Client: My target is an excisionase family DNA binding protein from Microbacterium natoriense: MNDDNRQGQLPIDLPGLPRLFTIPQLAEYFGVSVRTVEGWNSRGGGPRSVKIGRHVRYTEDSIREYLASRSVT

My starting binder is a nanobody, numbered sequentially rather than by an antibody scheme: QVQLQESGGGLVQAGGSLRLSCAASGTIDSIVPMGWYRQAPGKEREFVATINWEGITNYADSVKGRFTISRDNAKNTVYLQMNSLKPEDTAVYYCAVRLVSELRSRYWGQGTQVTVSS

Computed backbone of the complex, before any changes:
Amino acid sequence: MNDDNRQGQLPIDLPGLPRLFTIPQLAEYFGVSVRTVEGWNSRGGGPRSVKIGRHVRYTEDSIREYLASRSVT
Amino acid sequence: QVQLQESGGGLVQAGGSLRLSCAASGTIDSIVPMGWYRQAPGKEREFVATINWEGITNYADSVKGRFTISRDNAKNTVYLQMNSLKPEDTAVYYCAVRLVSELRSRYWGQGTQVTVSS
Repeated sequence: MNDDNRQGQLPIDLPGLPRLFTIPQLAEYFGVSVRTVEGWNSRGGGPRSVKIGRHVRYTEDSIREYLASRSVT
Repeated sequence: QVQLQESGGGLVQAGGSLRLSCAASGTIDSIVPMGWYRQAPGKEREFVATINWEGITNYADSVKGRFTISRDNAKNTVYLQMNSLKPEDTAVYYCAVRLVSELRSRYWGQGTQVTVSS
């Protein structure tokens, strides 16, 4: 069975836009629960988010800035 | 150029225990989370547990209280202690890691079979 389970697909691959992560994709990348990320959006914390329409998204830049501030090395 | 090597799988009776290990090697920068996923025949791969760089753990509801994830940073190794095993835990267990340098790719091991007989 050829099952390509590598997670090389981008979190969101929108033509002509910066690469964006959804709340579930961010949670998976950080190894935290979706509820944790939702808590960041309602009460603060975590990487800076952007809104596209009604959807919360995260840019690569905001993720990298957050990781740097958390001393992930 | 990260290699993941799982071990510790096998056949066990319901109610038993197993401990899985996954060692990461190769060209490793900072690890964001490292953890375990599983795939039973005919099903999609599902999340089991992760531990991140701060030691924060996250578990699927189906394994909470029975499975414990831990990490040995000196060995770049993650462990999954699986207690009170049930037949529905039967699956191939895959180790996975995310790195700081690569936001788009998750690295996977080849998997280790866990079979829980009733």

Where do they meet?

Consultant: The binder covers the target's Glu28 to Gly31, a helical face from Glu60 to Arg70, and loop residues Arg19, Val72 and Thr73. Every structure here, and every gain, loss or tie, is computed rather than measured.

Client: Arg104 in the binder's CDR3 lies against the target's like-charged Arg19. Give me a call on Arg104→Met: keep, cut, or indifferent?

Consultant: Cut; predicted binding worsens. The variant has no reliable placement on the target. Removing the repulsion is apparently not enough.

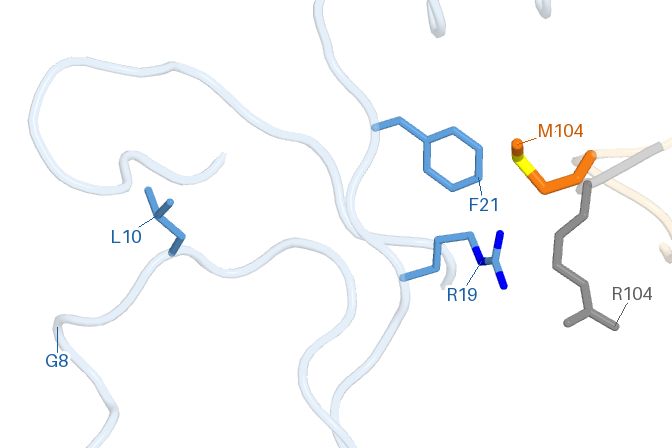
Arg104→Met near target Arg19 and Phe21, with the old side chain gray, the new one orange and target residues blue. Here and below, any dashes link polar atoms that lie close in one sampled model; the text follows the consensus of the predictions, so the two can differ.

Client: Ser30 in CDR1 touches target Val72 and Thr73, hydrogen bonding to the latter's backbone. Is Ser30→Lys a stronger binder than the incumbent, our best design so far?

Consultant: No, it is predicted to be weaker, with an uncertain binding mode. Long, charged lysine probably cannot reproduce serine's short-range bond.

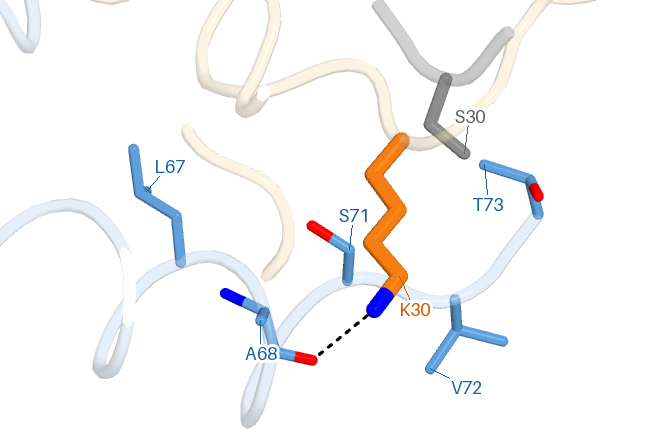
Ser30→Lys near target Val72 and Thr73.

Client: Asn52 in CDR2 hydrogen bonds to the backbone of target Phe30, while Arg98 in CDR3 pairs with target Glu28 and leans on Tyr29. How would Asn52→Asp + Arg98→Lys change the interaction?

Consultant: It would be expected to weaken it. No dependable complex emerges. Aspartate lacks asparagine's donor group and lysine has less reach than arginine, so either could be responsible.

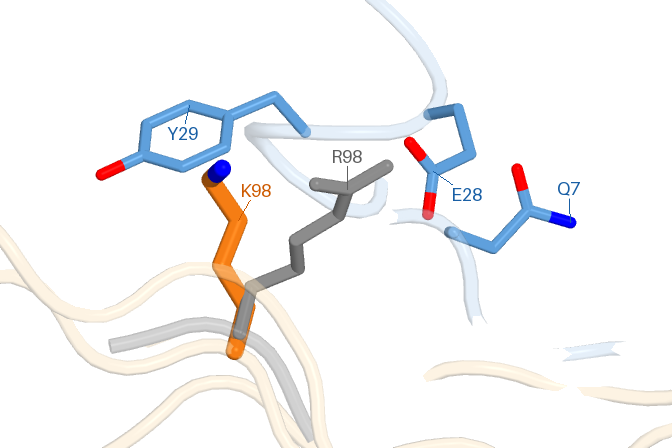
Arg98→Lys, overlaid on the earlier design's pose, near target Glu28 and Tyr29.

Client: In CDR3, Leu99's backbone bonds to target Tyr29, and Leu103 nestles among target Tyr29, Glu60, Ile63 and Arg64. I'm curious whether Leu99→Phe + Leu103→Phe leaves the target bound more firmly.

Consultant: No, less firmly, as modelled. The new contacts are unresolved. The rings may crowd the interface, though neither substitution is assessed alone.

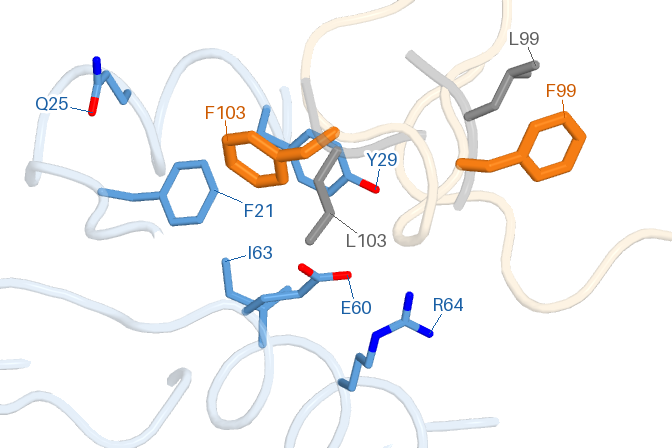
Leu99→Phe + Leu103→Phe near target Tyr29, Glu60, Ile63 and Arg64.

Client: Ile56 in CDR2 just grazes target Gly31. Rate Ile56→Asn as positive, negative, or null for affinity.

Consultant: Negative, by prediction. The binder's position becomes uncertain, which so marginal a contact does not explain.

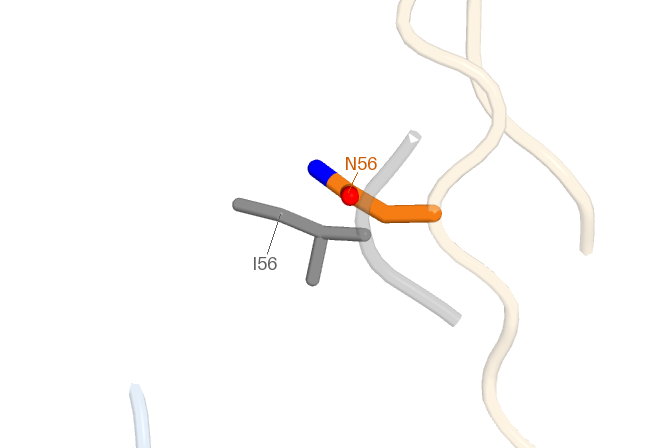
Ile56→Asn, with no target residue close enough to draw.

Client: Back to binder Arg104, beside target Arg19. Classify Arg104→Trp as affinity-enhancing, affinity-reducing, or neutral.

Consultant: Affinity-enhancing in the predictions, so this variant becomes the incumbent. Trp104 lies across target Arg19, Leu20, Phe21 and Glu60 and hydrogen bonds to Glu60, while binder Leu103 now reaches Phe21. Since methionine also removes the charge, the benefit probably comes from tryptophan's broad ring and its NH donor.

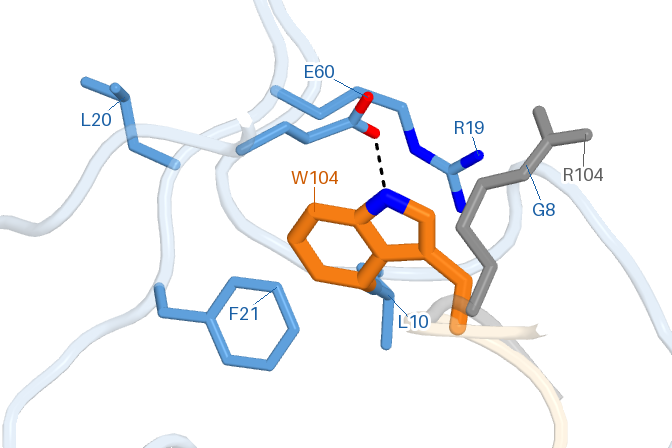
Arg104→Trp near target Arg19, Leu20, Phe21 and Glu60.

Client: Trp53 in CDR2 rests on target Phe30, Leu67 and Val72. Your call on Trp53→Phe: keep, cut, or indifferent?

Consultant: Cut; computed binding worsens sharply, leaving no trustworthy pose. The smaller ring plausibly covers too little of this hydrophobic patch.

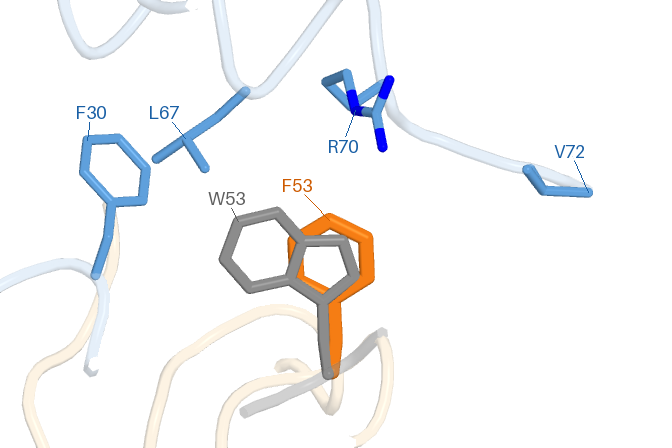
Trp53→Phe near target Phe30, Leu67, Arg70 and Val72.

Client: Binder Ser30 now bonds to the backbones of target Val72 and Thr73, and Glu54 in CDR2 forms a salt bridge with target Arg70. Is Ser30→Arg + Glu54→Asp stronger than the incumbent?

Consultant: No, it is predicted to be far weaker, and cannot be placed reliably. Arginine may fit as poorly as lysine at position 30, and the shorter aspartate may struggle to reach Arg70. Their effects cannot be separated.

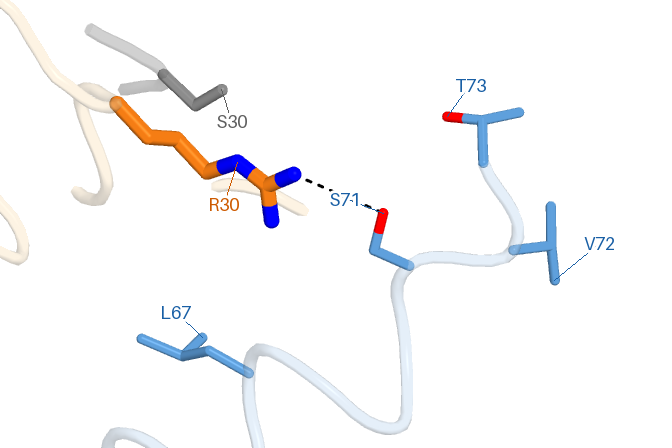
Ser30→Arg near target Ser71, Val72 and Thr73.

Client: Ser105 in CDR3 has no consistent contact with the target. How would Ser105→Ile change the interaction?

Consultant: It likely wouldn't change it; predicted binding is about level, and the incumbent stays. Isoleucine only brushes target Asn5, presumably too lightly to matter.

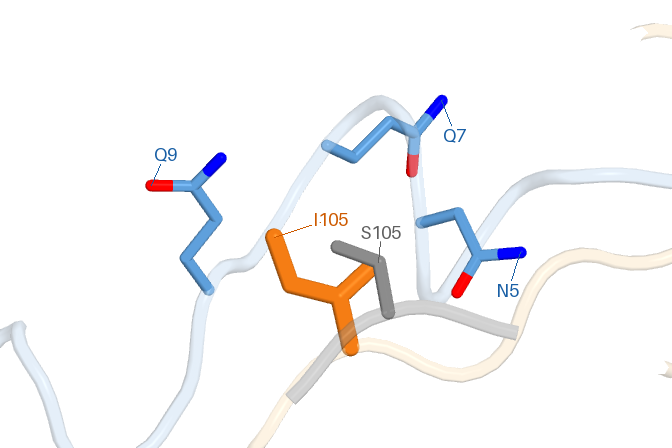
Ser105→Ile near target Asn5, Gln7 and Gln9.

Client: Ser101 in CDR3 skims target Arg64. I'd like to know whether Ser101→Ile holds the target more firmly than the incumbent does.

Consultant: No, much less firmly, in the model. No clear binding mode remains. The old contact hardly accounts for that, though a bulky, branched side chain might disturb the loop.

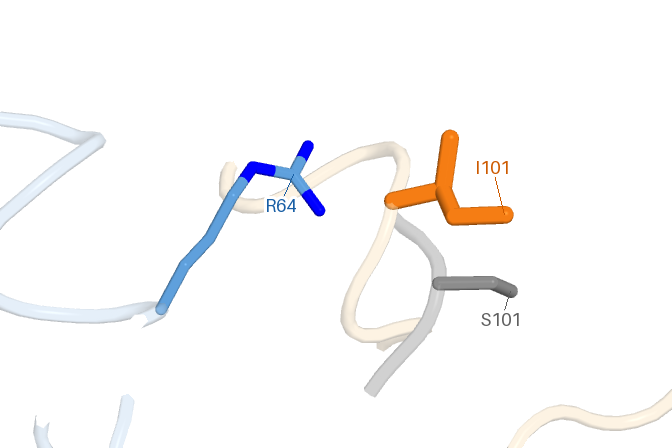
Ser101→Ile near target Arg64.

Client: Tyr107 in CDR3 has no stable partner on the target. Is Tyr107→Asn positive, negative, or null for affinity?

Consultant: Strongly negative, as computed. The complex is poorly defined, and direct contacts offer no explanation.

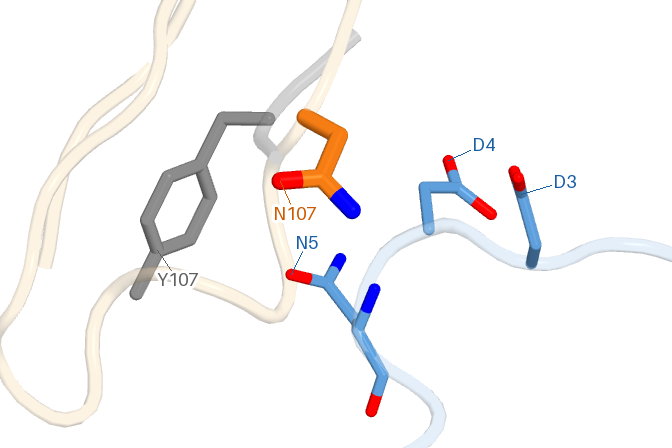
Tyr107→Asn, overlaid on the earlier design's pose, near target Asp3, Asp4 and Asn5.

Client: Binder Arg98 engages target Glu28 and Tyr29, and binder Trp104 covers target Arg19 to Phe21 and Glu60. Classify Arg98→His + Trp104→Ser as enhancing, reducing, or neutral.

Consultant: Affinity-reducing, by a wide predicted margin. No credible pose is found. Mostly neutral histidine probably forfeits the salt bridge, and serine the aromatic surface, but their shares of the loss are unknown.

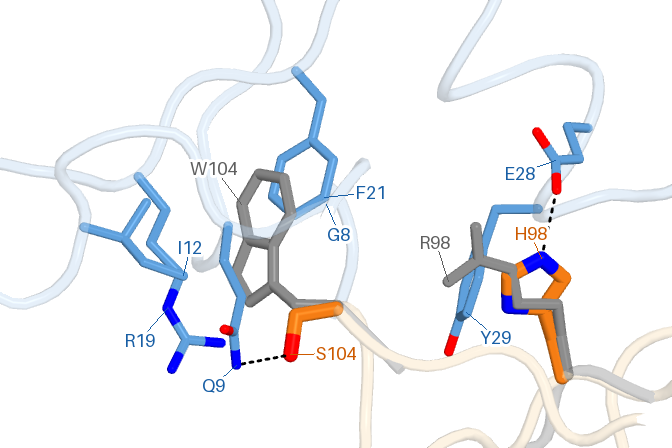
Arg98→His + Trp104→Ser near target Arg19, Phe21, Glu28 and Tyr29.

Client: Binder Ser105 still lacks a steady partner. Keep, cut, or indifferent on Ser105→Ala?

Consultant: Keep; modelled binding improves, and Ala105 joins Trp104 in the incumbent. Alanine sits against target Arg6, which also forms a salt bridge with binder Glu102. The backbones of binder Val2 and Trp104 bond to target Asn5 and the Gln9 backbone, respectively. A small nonpolar group may let the target's N-terminal segment settle closer than serine or isoleucine does.

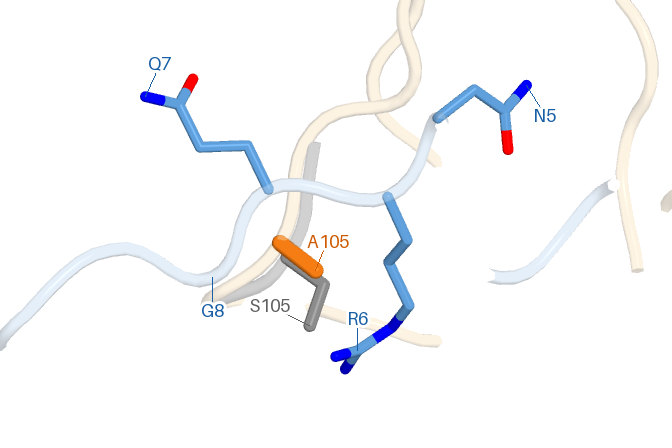
Ser105→Ala near target Asn5, Arg6 and Gln7.

Client: Take that Glu102 in CDR3, paired with target Arg6. Is Glu102→Leu a stronger binder than the incumbent?

Consultant: No, it is expected to be much weaker, and its placement is unclear. Leucine cannot form the salt bridge, although an effect on the loop's shape could matter as much.

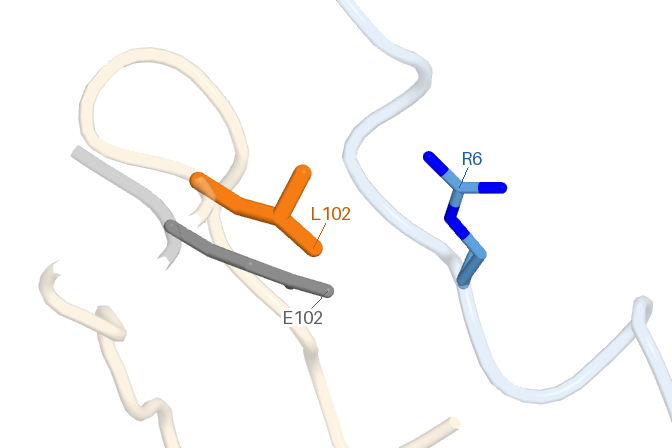
Glu102→Leu near target Arg6.

Client: Pro33 in CDR1 sits against target Tyr29, Phe30 and Gly31, and binder Tyr107 now touches target Asn5 and Arg6. How would Pro33→Thr + Tyr107→Lys change the interaction?

Consultant: It would strengthen it, by prediction, and both substitutions enter the incumbent. Thr33 hydrogen bonds to the target backbone at Tyr29, Phe30 and Gly31, while Lys107 makes no lasting contact. Binder Val32 gains target Leu67, binder Trp53 gains target Tyr66, and framework Tyr37 bonds to target Glu28.

The binder also loses links from Val2, Thr50 and Glu102 to target Asn5, Gly31 and Arg6, respectively, so that salt bridge seems dispensable here. Threonine offers donors that proline lacks, a plausible source of the gain, but neither substitution can be credited alone.

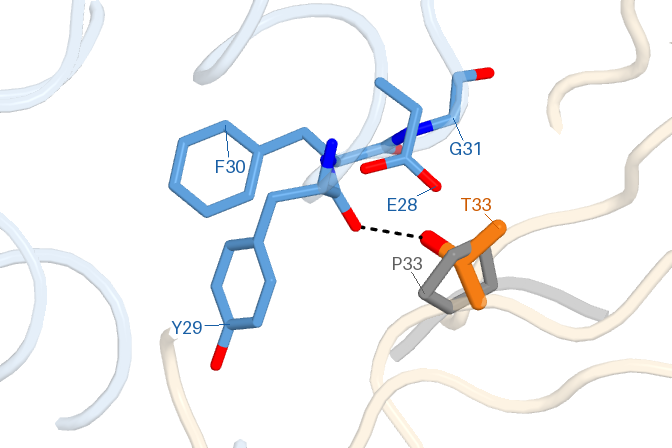
Pro33→Thr near target Tyr29, Phe30 and Gly31.

Client: In CDR1, Val32 touches target Tyr29, Phe30 and Leu67, and Thr33 makes those backbone bonds. I wonder whether Val32→Leu + Thr33→Gln leaves the target bound more firmly.

Consultant: No, far less firmly, as modelled. Leu32 keeps the same partners, but Gln33 bonds to the backbone of target Glu28 and Tyr29. Binder Tyr37 and Leu99 lose their bonds to those residues, and Trp53 loses its contact with target Arg70. The longer side chains may together push their neighbours out of place.

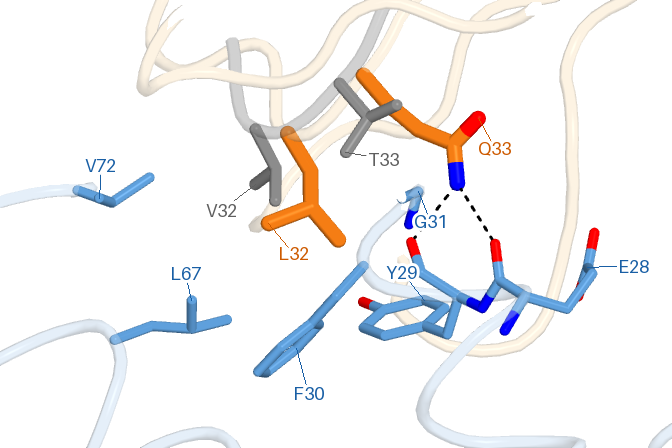
Val32→Leu + Thr33→Gln near target Glu28, Tyr29, Phe30 and Leu67.

Client: Leu103 in CDR3 lies among target Phe21, Tyr29, Glu60 and Arg64. Rate Leu103→His as positive, negative, or null.

Consultant: Negative for predicted affinity. The pose shifts, leaving His103 in faint contact with target Asp13. Binder Trp104 leaves target Leu20 and gains Tyr29, Ile63 and Arg64, while binder Trp53 loses target Arg70 and Val100 loses its backbone bond to Arg64. Polar histidine seems ill suited to the surface leucine covers.

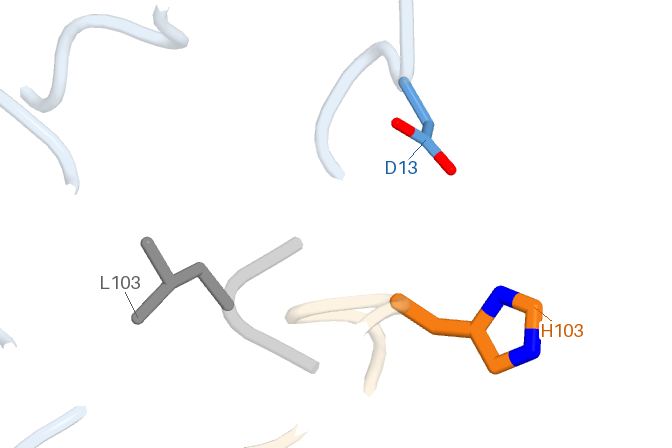
Leu103→His near target Asp13, with the old binder overlaid on the new pose.

Client: In CDR3, Ser101 lightly touches target Arg64, and Glu102 grazes target Tyr29. Classify Ser101→Glu + Glu102→Gly as enhancing, reducing, or neutral.

Consultant: Affinity-reducing, as computed. Glu101 finds no regular partner and Gly102 only brushes target Arg64, although binder Leu103 gains target Ile63. These contacts do not explain the loss; glycine may loosen the loop.

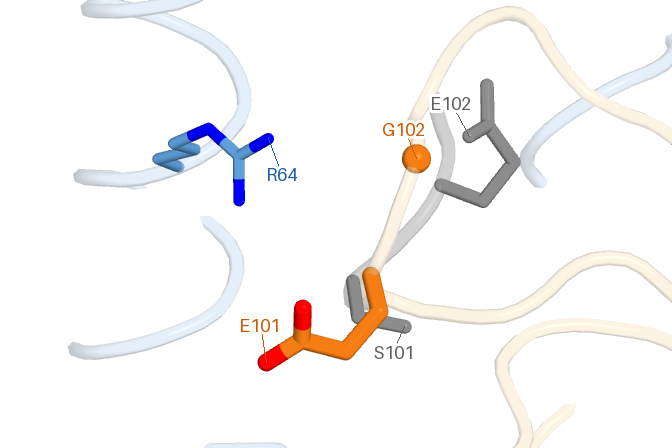
Ser101→Glu + Glu102→Gly near target Arg64.

Client: Which design is best overall?

Consultant: The one carrying Pro33→Thr + Arg104→Trp + Ser105→Ala + Tyr107→Lys. It is predicted to bind far better than the start, with moderate confidence in its interface.

Its sequence is: QVQLQESGGGLVQAGGSLRLSCAASGTIDSIVTMGWYRQAPGKEREFVATINWEGITNYADSVKGRFTISRDNAKNTVYLQMNSLKPEDTAVYYCAVRLVSELWARKWGQGTQVTVSS

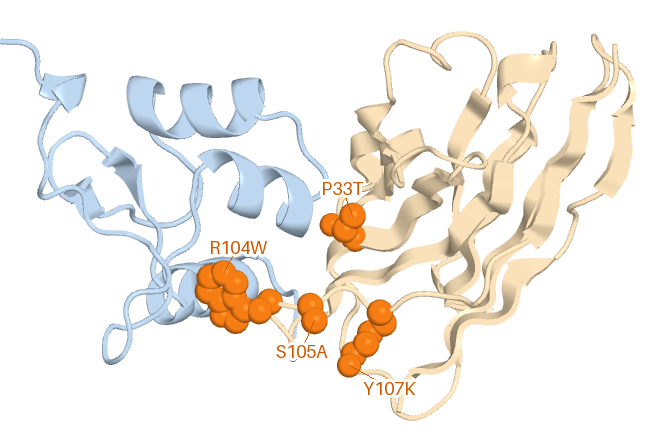
The final complex, with the target pale blue, the binder pale orange and side chains that differ from the start as orange spheres.

Client: What does this target want from a binder?

Consultant: The predictions favor hydrophobic coverage by binder Trp53 around target Phe30 and Leu67, Leu103 between target Phe21 and Tyr29, and Trp104 over target Arg19 to Phe21, with a bond to Glu60. They favor compact polar side chains facing the target's backbone, namely binder Ser30, Thr33 and Asn52, with Val32 alongside. The best model also pairs binder Arg98, Arg106 and Tyr37 with target Glu28, and binder Glu54 with target Arg70, though no variant isolates those pairings.

Elsewhere on the binder, they favor alanine at 105 and keeping Ser101 and Glu102. They argue against long basic residues at 30, extra bulk across 32 and 33, a smaller ring at 53, histidine at 103, methionine at 104, and asparagine at 56 or 107, where even residues with little target contact can be costly to replace.